The starting design, a 93-residue helical minibinder, sat with its fourth and fifth helices against strands and loops of a bacterial YdhG-like domain-containing protein.

Target sequence: MERFDTRVDAYISTFPPAVQLLLLQLRAIIHEEAPDVVETISWGMPTFKYKGTLVFFAGFKKHIGFYPLPSGIEAFAHELAGYHTSKGTIQFPLGAKLPEDLIRKLLRYRIAENEEKAKESRH

Starting binder sequence: SIEKLLNALGKVGAKEAIKISKKIIKLYDKDKKKVLKAIEKFLKNGGQPIKKYAMKLAKKKGMKKYADKLFVLVMDGDAEEVIKILKKIVKAQ

The predicted pose of the binder on its target:
């Protein structure tokens, strides 16, 4: 699997420039926190894998969706109180800057979770 | 009830789930607010029956694009868009 999948480039290119900018920023943060991450497409969405599924994201008309899985949402419930969330999903509105520090915390949590599960699976 | 129909979407095969989708759409036509409120509640709880429906549809020939959209809409939490995709699924069958 490639670290950068041209299908993710194609996906992002289908959106207006303001949405593309946010998705590209999110993609960059994911690679910075997870240098070994590989990209794919699952359910028509950019999907990031590191020792299993790490996160996904998607573009929408009024927001972008960031999906650190249910465990990520549960772990940071207090810090997420200001965002529209559901089980496993966070919405970031188009009119605001991404909360980079929070996104990096979510990614580090998910990375650690996947690393721990990978250690358990080697037995 | 609408709650029972929503739960059943995830428990039956794709063919029967499409029949259930028709029933949900009929209820929506009678009382949009009630149906949308029920779907919103399911989506806030992760929308598991609707995710399972999408997984079954993805295996059916010609239905993958609808399954993908349905799965993403469960994650997005937009009940109105779920109804729109259910209508498209029913029409495509």
């Amino acid at each position: 699997m490639e670290r950068f999948d041209t299908r993710v480039d194609a996906y992002i290119s289908t959106f207006p420039p303001a949405v593309q900018l946010l998705l590209l920023q999110l993609r960059a943060i994911i690679h910075e926190e997870a240098p070994d991450v590989v990209e794919t497409i699952s359910w028509g969405m950019p999907t990031f894998k590191y020792k299993g599924t790490l996160v996904f994201f998607a573009g929408f008309k009024k927001h972008i969706g960031f999906y650190p899985l249910p465990s990520g949402i549960e772990a940071f419930a207090h810090e997420l109180a200001g965002y529209h969330t559901s089980k496993g999903t966070i919405q970031f509105p188009l009119g605001a800057k991404l909360p980079e520090d929070l996104i990096r915390k979510l990614l580090r949590y998910r990375i650690a979770e996947n690393e721990e599960k990978a250690k358990e699976s080697r037995h | 009830s609408i709650e029972k129909l929503l739960n059943a979407l995830g428990k039956v095969g794709a063919k029967e789930a499409i029949k259930i989708s028709k029933k949900i759409i009929k209820l929506y036509d009678k009382d949009k607010k009630k149906v949308l409120k029920a779907i919103e509640k399911f989506l806030k709880n992760g929308g598991q029956p609707i995710k399972k429906y999408a997984m079954k549809l993805a295996k059916k020939k010609g239905m993958k694009k609808y399954a993908d959209k349905l799965f993403v809409l469960v994650m997005d939490g937009d009940a109105e868009e779920v109804i729109k995709i259910l209508k498209k699924i029913v029409k495509a069958q």

Binder residues Met55, Ala58, Asp68 and Phe71 gathered around Trp43 in a target loop. Further along helix 5, Val72, Met75 and Asp76 faced the target's strands and neighboring loops. All structures and effects described here were model predictions, and none was checked by experiment. Mutations were made only in the binder, and each mutant was compared with the reference, the best design up to that point.

Asp76→Leu changed a helix 5 residue that lay against target Phe60 and hydrogen-bonded to His63 and, through a backbone contact, Gln91. The mutant scored far below the starting design. It could not be placed reliably on the target, probably because leucine, although similar in size, has no side-chain oxygens to accept hydrogen bonds.

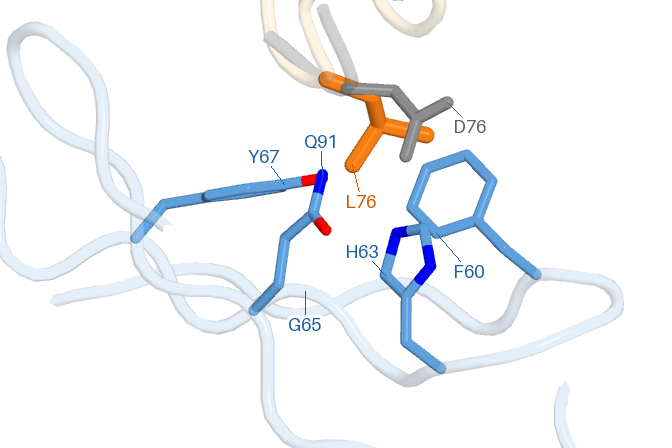
Asp76→Leu overlaid on the reference pose near target Phe60, His63 and Gln91, with the old side chain gray, the new one orange and target residues blue. Only one of the repeated predictions is pictured each time, with dashes for its possible hydrogen bonds; the discussion ignores those that don't recur across predictions.

Ala67→Lys + Phe71→Val altered helix 5 where the alanine grazed target Trp43 and the phenylalanine packed against it. This pair underperformed in silico and gave no dependable pose. Losing an aromatic partner for the tryptophan may have mattered, but the added lysine could also have been responsible.

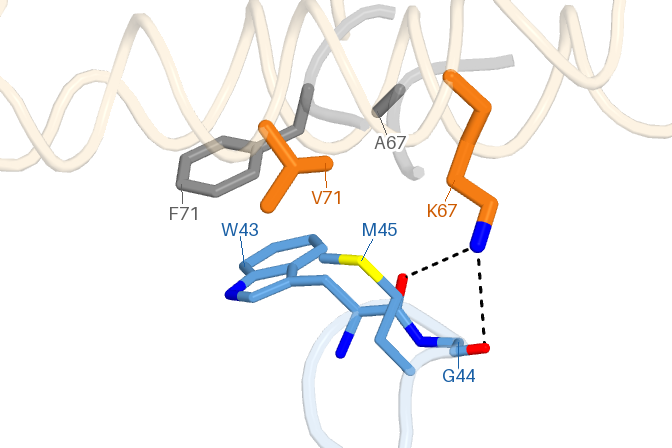
Ala67→Lys + Phe71→Val beside target Trp43, Gly44 and Met45.

Ala54→Asn enlarged a helix 4 residue that only brushed target Trp43. By the model, the mutant was much less likely to bind. Its position on the target was uncertain; a larger, polar amide may have fitted poorly beside the indole ring, and asparagine also favors helices less than alanine does.

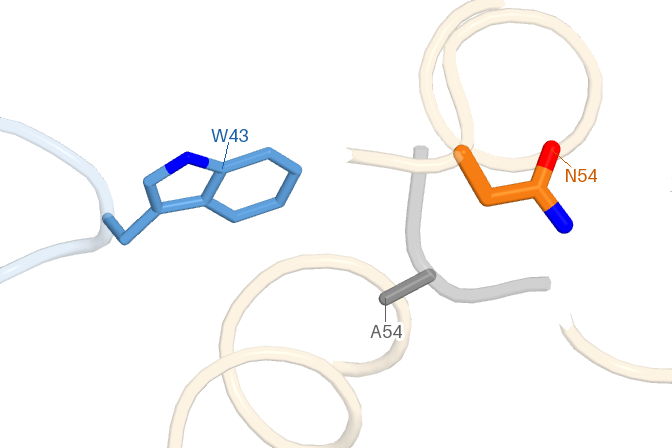
Ala54→Asn overlaid on the reference pose next to target Trp43.

Asp68→Pro + Phe71→Gln replaced two helix 5 residues that both rested on target Trp43. The combination was computed to be strongly unfavorable, and no clear binding mode emerged. Proline can distort a helix and glutamine lacks the aromatic face of phenylalanine, so either might have disrupted this patch.

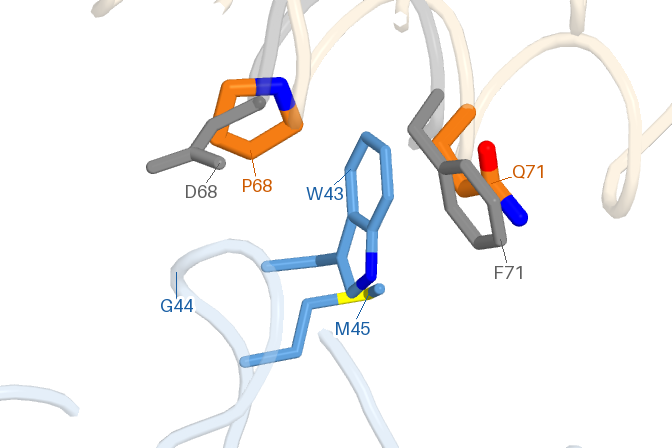
Asp68→Pro + Phe71→Gln near target Trp43, Gly44 and Met45.

Met55→Glu put a charge on helix 4, where methionine had packed against target Trp43. Predicted affinity increased, and the mutant became the reference. Glu55 still lay against the tryptophan, and binder Ala54 now packed there too. The helix may have settled more closely, although the contacts did not show why glutamate was preferred.

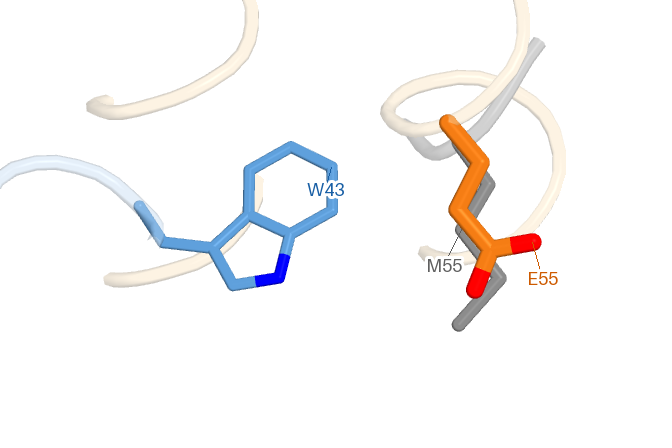
Met55→Glu against target Trp43.

Ile50→Leu + Met75→Gln combined a helix 4 position lacking steady target contact with a helix 5 methionine that, in the reference, touched target Met45, Tyr67 and Thr89. The mutant outperformed the reference by a wide margin in silico, and both mutations were carried forward. Leu50 made no lasting contact either, whereas Gln75 packed on target Phe56 and Tyr67 and hydrogen-bonded to Thr89 and the Gly88 backbone. Elsewhere, binder Lys44 gained packing on target Ser86, Phe71 reached target Met45, and Asp76 formed a hydrogen bond to target Tyr67. An amide able to donate and accept hydrogen bonds plausibly anchored the target loop, but a contribution from Leu50 could not be excluded.

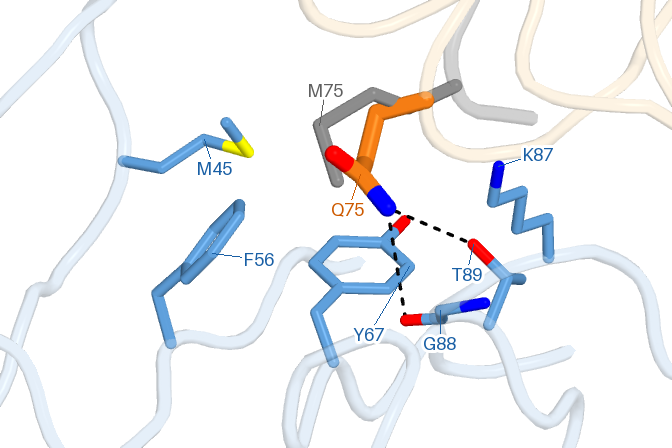
Met75→Gln among target Met45, Phe56, Tyr67, Gly88 and Thr89.

Gln75→Ile substituted a branched hydrocarbon for the amide bonded to target Gly88 and Thr89. Predicted affinity decreased sharply. Ile75 retained packing on target Tyr67 and made backbone-mediated hydrogen bonds with Ser86 and Thr89, but the side-chain bonds and the Phe56 contact disappeared. Binder Lys44 also lost its contacts with target Ser86 and Lys87, suggesting that glutamine had helped hold the whole loop against the binder.

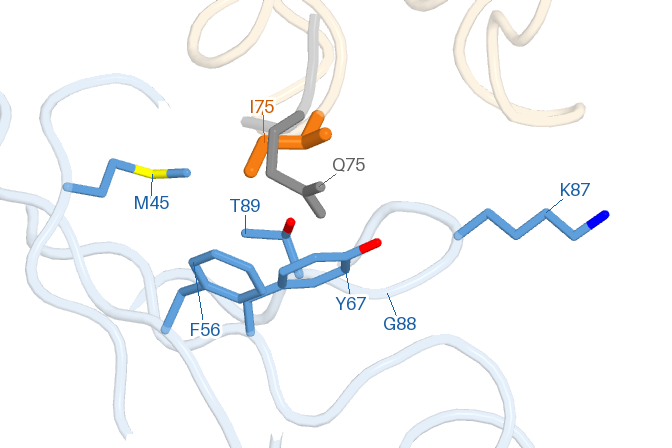
Gln75→Ile near target Phe56, Tyr67, Gly88 and Thr89.

Gly46→Lys + Val72→Ile changed a loop glycine that skimmed target Lys87 and a helix 5 valine seated on target Met45 and Phe60. This mutant scored far below the reference. Ile72 kept the same partners and Lys46 had no stable contact, while binder Lys44 came away from target Thr85, Ser86 and Lys87. Reduced loop flexibility, repulsion from Lys87 or extra bulk at position 72 could each have caused the shift.

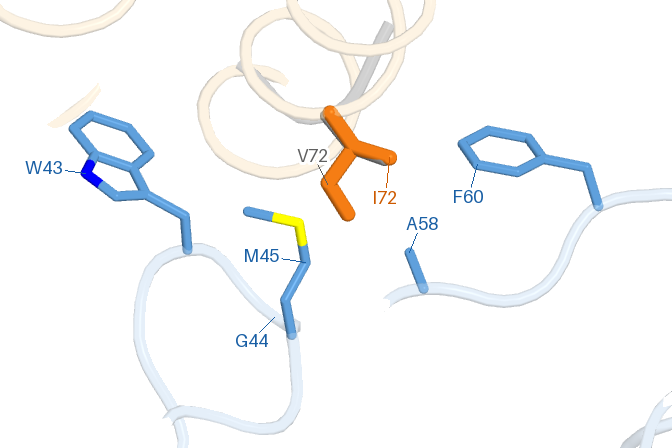
Val72→Ile between target Met45 and Phe60.

Asp76→Ile removed a carboxylate from a residue that now packed on target Phe60, His63 and Tyr67 and hydrogen-bonded to His63, Tyr67 and Gln91. The model judged the mutant far less likely to bind and found no settled pose. As with leucine, a nonpolar side chain presumably left the target's polar groups without a partner.

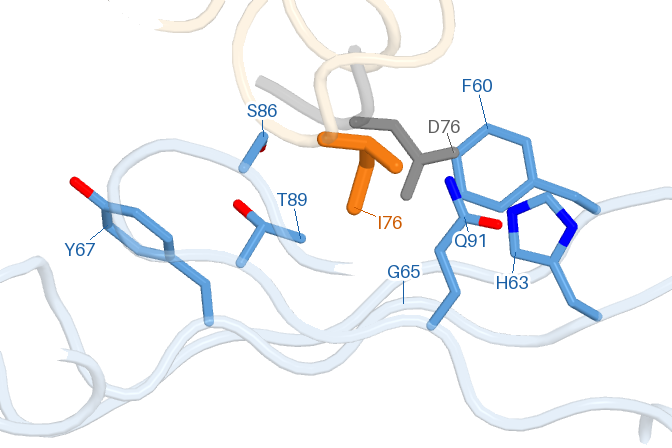
Asp76→Ile facing target Phe60, His63, Tyr67 and Gln91.

Leu43→Pro + Asp76→Gln altered a helix 3 leucine in marginal contact with target Ser86, along with the aspartate bonded to target His63, Tyr67 and Gln91. The pair underperformed badly in silico, leaving the complex poorly defined. Glutamine may have been too long or lacked a needed charge, while proline could have disturbed the helix beside binder Lys44.

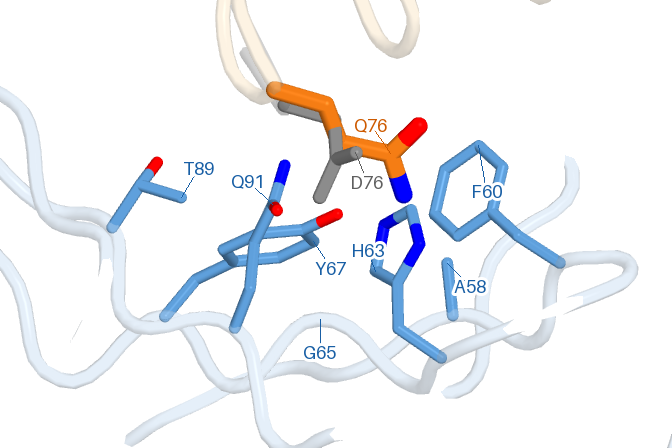
Asp76→Gln overlaid on the reference pose near target His63, Tyr67 and Gln91.

Ala38→Ile + Lys44→Met modified helix 3. The alanine had no persistent target contact; the lysine hydrogen-bonded to the target Thr85 backbone, packed on Ser86 and paired backbone to backbone with Lys87. Predicted affinity was essentially unchanged, and the reference was retained. Ile38 remained outside the interface, while Met44 preserved the Ser86 and Lys87 contacts but lost the bond to Thr85. That bond, and the positive charge, therefore appeared dispensable.

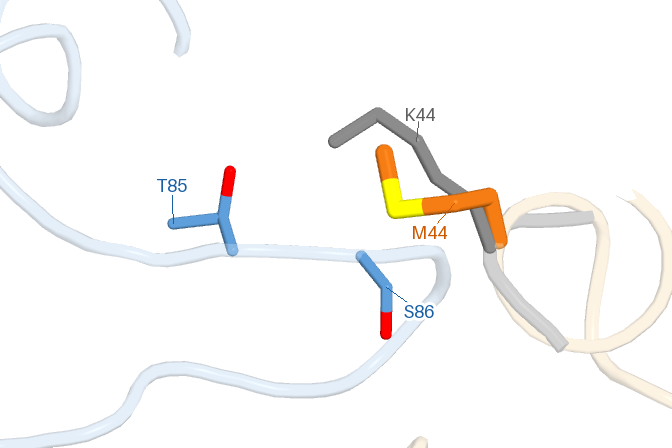
Lys44→Met beside target Thr85 and Ser86.

Glu55→Ser shortened a helix 4 side chain lying against target Trp43. The mutant scored about level with the reference and was not adopted. Ser55 made only glancing contact with the ring, implying that neither close packing nor a negative charge was essential here.

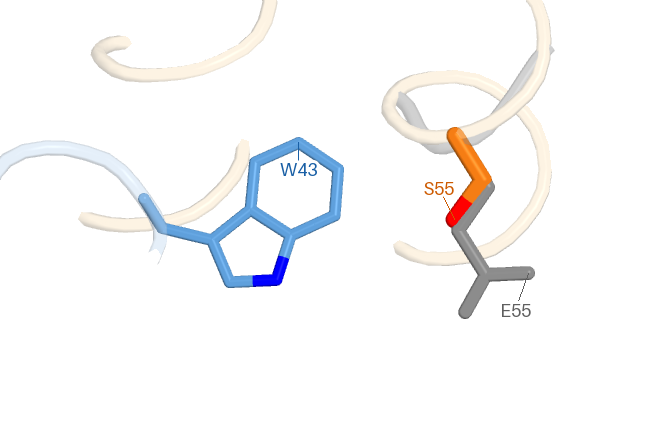
Glu55→Ser next to target Trp43.

Asp68→Ile placed a hydrophobic side chain where the helix 5 aspartate met target Trp43. It was computed to be highly unfavorable, with no trustworthy placement of the binder. Hydrophobicity was evidently no advantage beside this ring, perhaps because the position needed the shape or charge of aspartate.

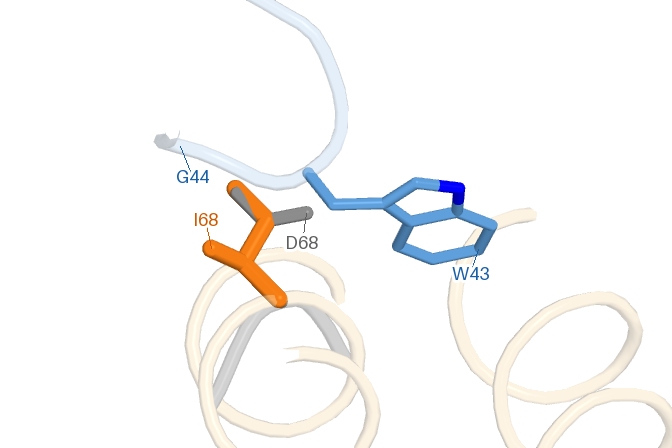
Asp68→Ile overlaid on the reference pose near target Trp43 and Gly44.

Glu55→Asp + Ala67→Arg changed one residue that packed on target Trp43 and another that just reached it. Predicted affinity fell steeply, and the pose became uncertain. The tolerance of serine at position 55 and the earlier Lys67 mutant cast suspicion on a long, basic residue at 67, although neither mutation was examined alone.

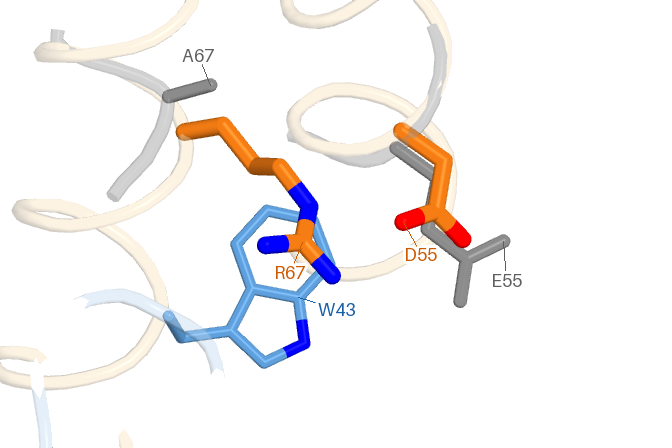
Glu55→Asp + Ala67→Arg overlaid on the reference pose around target Trp43.

Asp68→Gln offered a longer, neutral polar group in place of the aspartate against target Trp43. By the model, binding became much less likely, and no convincing complex formed. Polarity alone seemed insufficient, though the effects of length and charge could not be separated.

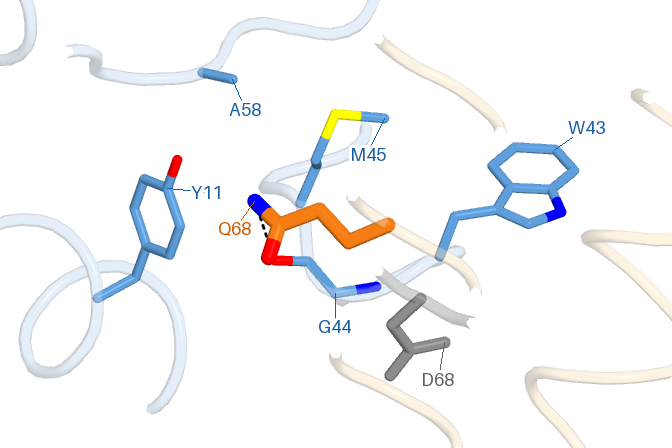
Asp68→Gln near target Tyr11, Trp43, Gly44 and Met45.

Asp68→Asn kept nearly the same shape against target Trp43 while removing the charge. This mutant scored far below the reference and lacked a reliable pose. Together with the other substitutions here, it pointed to a need for the carboxylate, which the simple packing contact did not explain.

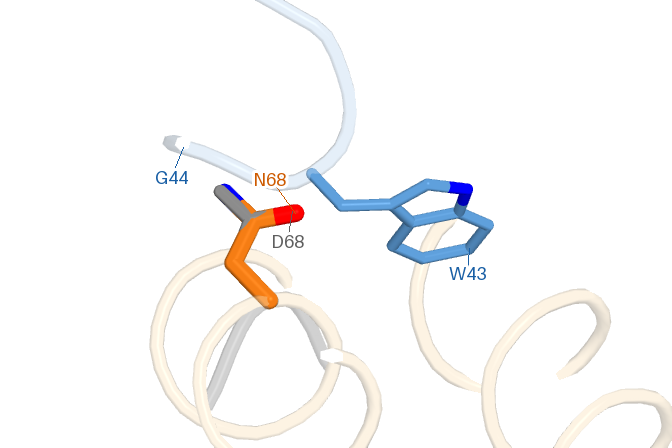
Asp68→Asn overlaid on the reference pose beside target Trp43 and Gly44.

Lys44→Ser + Asp76→Thr shortened the lysine lying along target Thr85 to Lys87 and replaced the aspartate bonded to target His63, Tyr67 and Gln91. The pair was computed to be very unfavorable, and its docking was unresolved. A hydroxyl probably could not reproduce the carboxylate's hydrogen bonds, but serine may also have given up packing that methionine had preserved.

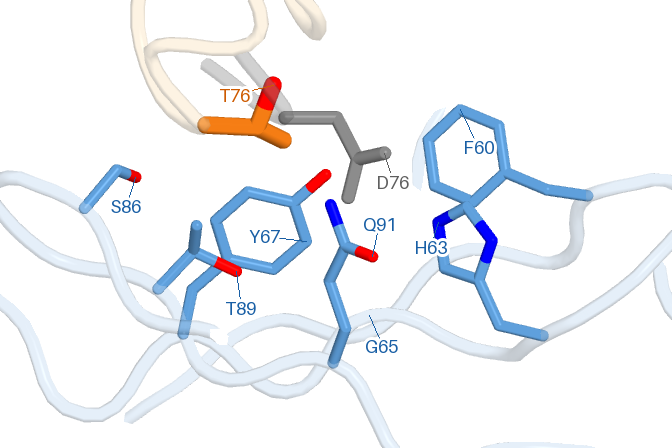
Asp76→Thr facing target Phe60, His63, Tyr67 and Gln91.

The best design overall carried Ile50→Leu + Met55→Glu + Met75→Gln. It far outperformed the starting design in silico, and its interface was predicted with confidence.

Final binder sequence: SIEKLLNALGKVGAKEAIKISKKIIKLYDKDKKKVLKAIEKFLKNGGQPLKKYAEKLAKKKGMKKYADKLFVLVQDGDAEEVIKILKKIVKAQ

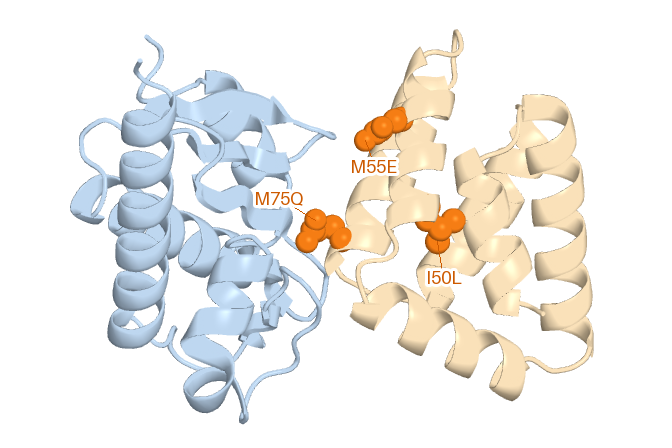
The final complex, with the target pale blue, the binder pale orange and side chains differing from the start shown as orange spheres.

Overall, the predictions favored a binder that met this target's polar groups precisely while surrounding its Trp43. On helix 5, they favored Asp76 opposite target His63, Tyr67 and Gln91, and Gln75 reaching target Gly88 and Thr89; hydrophobic replacements at either position were strongly disfavored. Around the tryptophan, they favored Asp68, for which even asparagine was no substitute, and a small Ala54, while position 55 accepted glutamate or serine. Lysine or methionine at position 44 suited the target's Thr85 to Lys87 loop. With less certainty, because the evidence came from paired mutations, they favored keeping aromatic Phe71, Val72 against target Met45 and Phe60, and Gly46 in its loop, and avoiding long basic residues at position 67 and prolines in the contacting helices.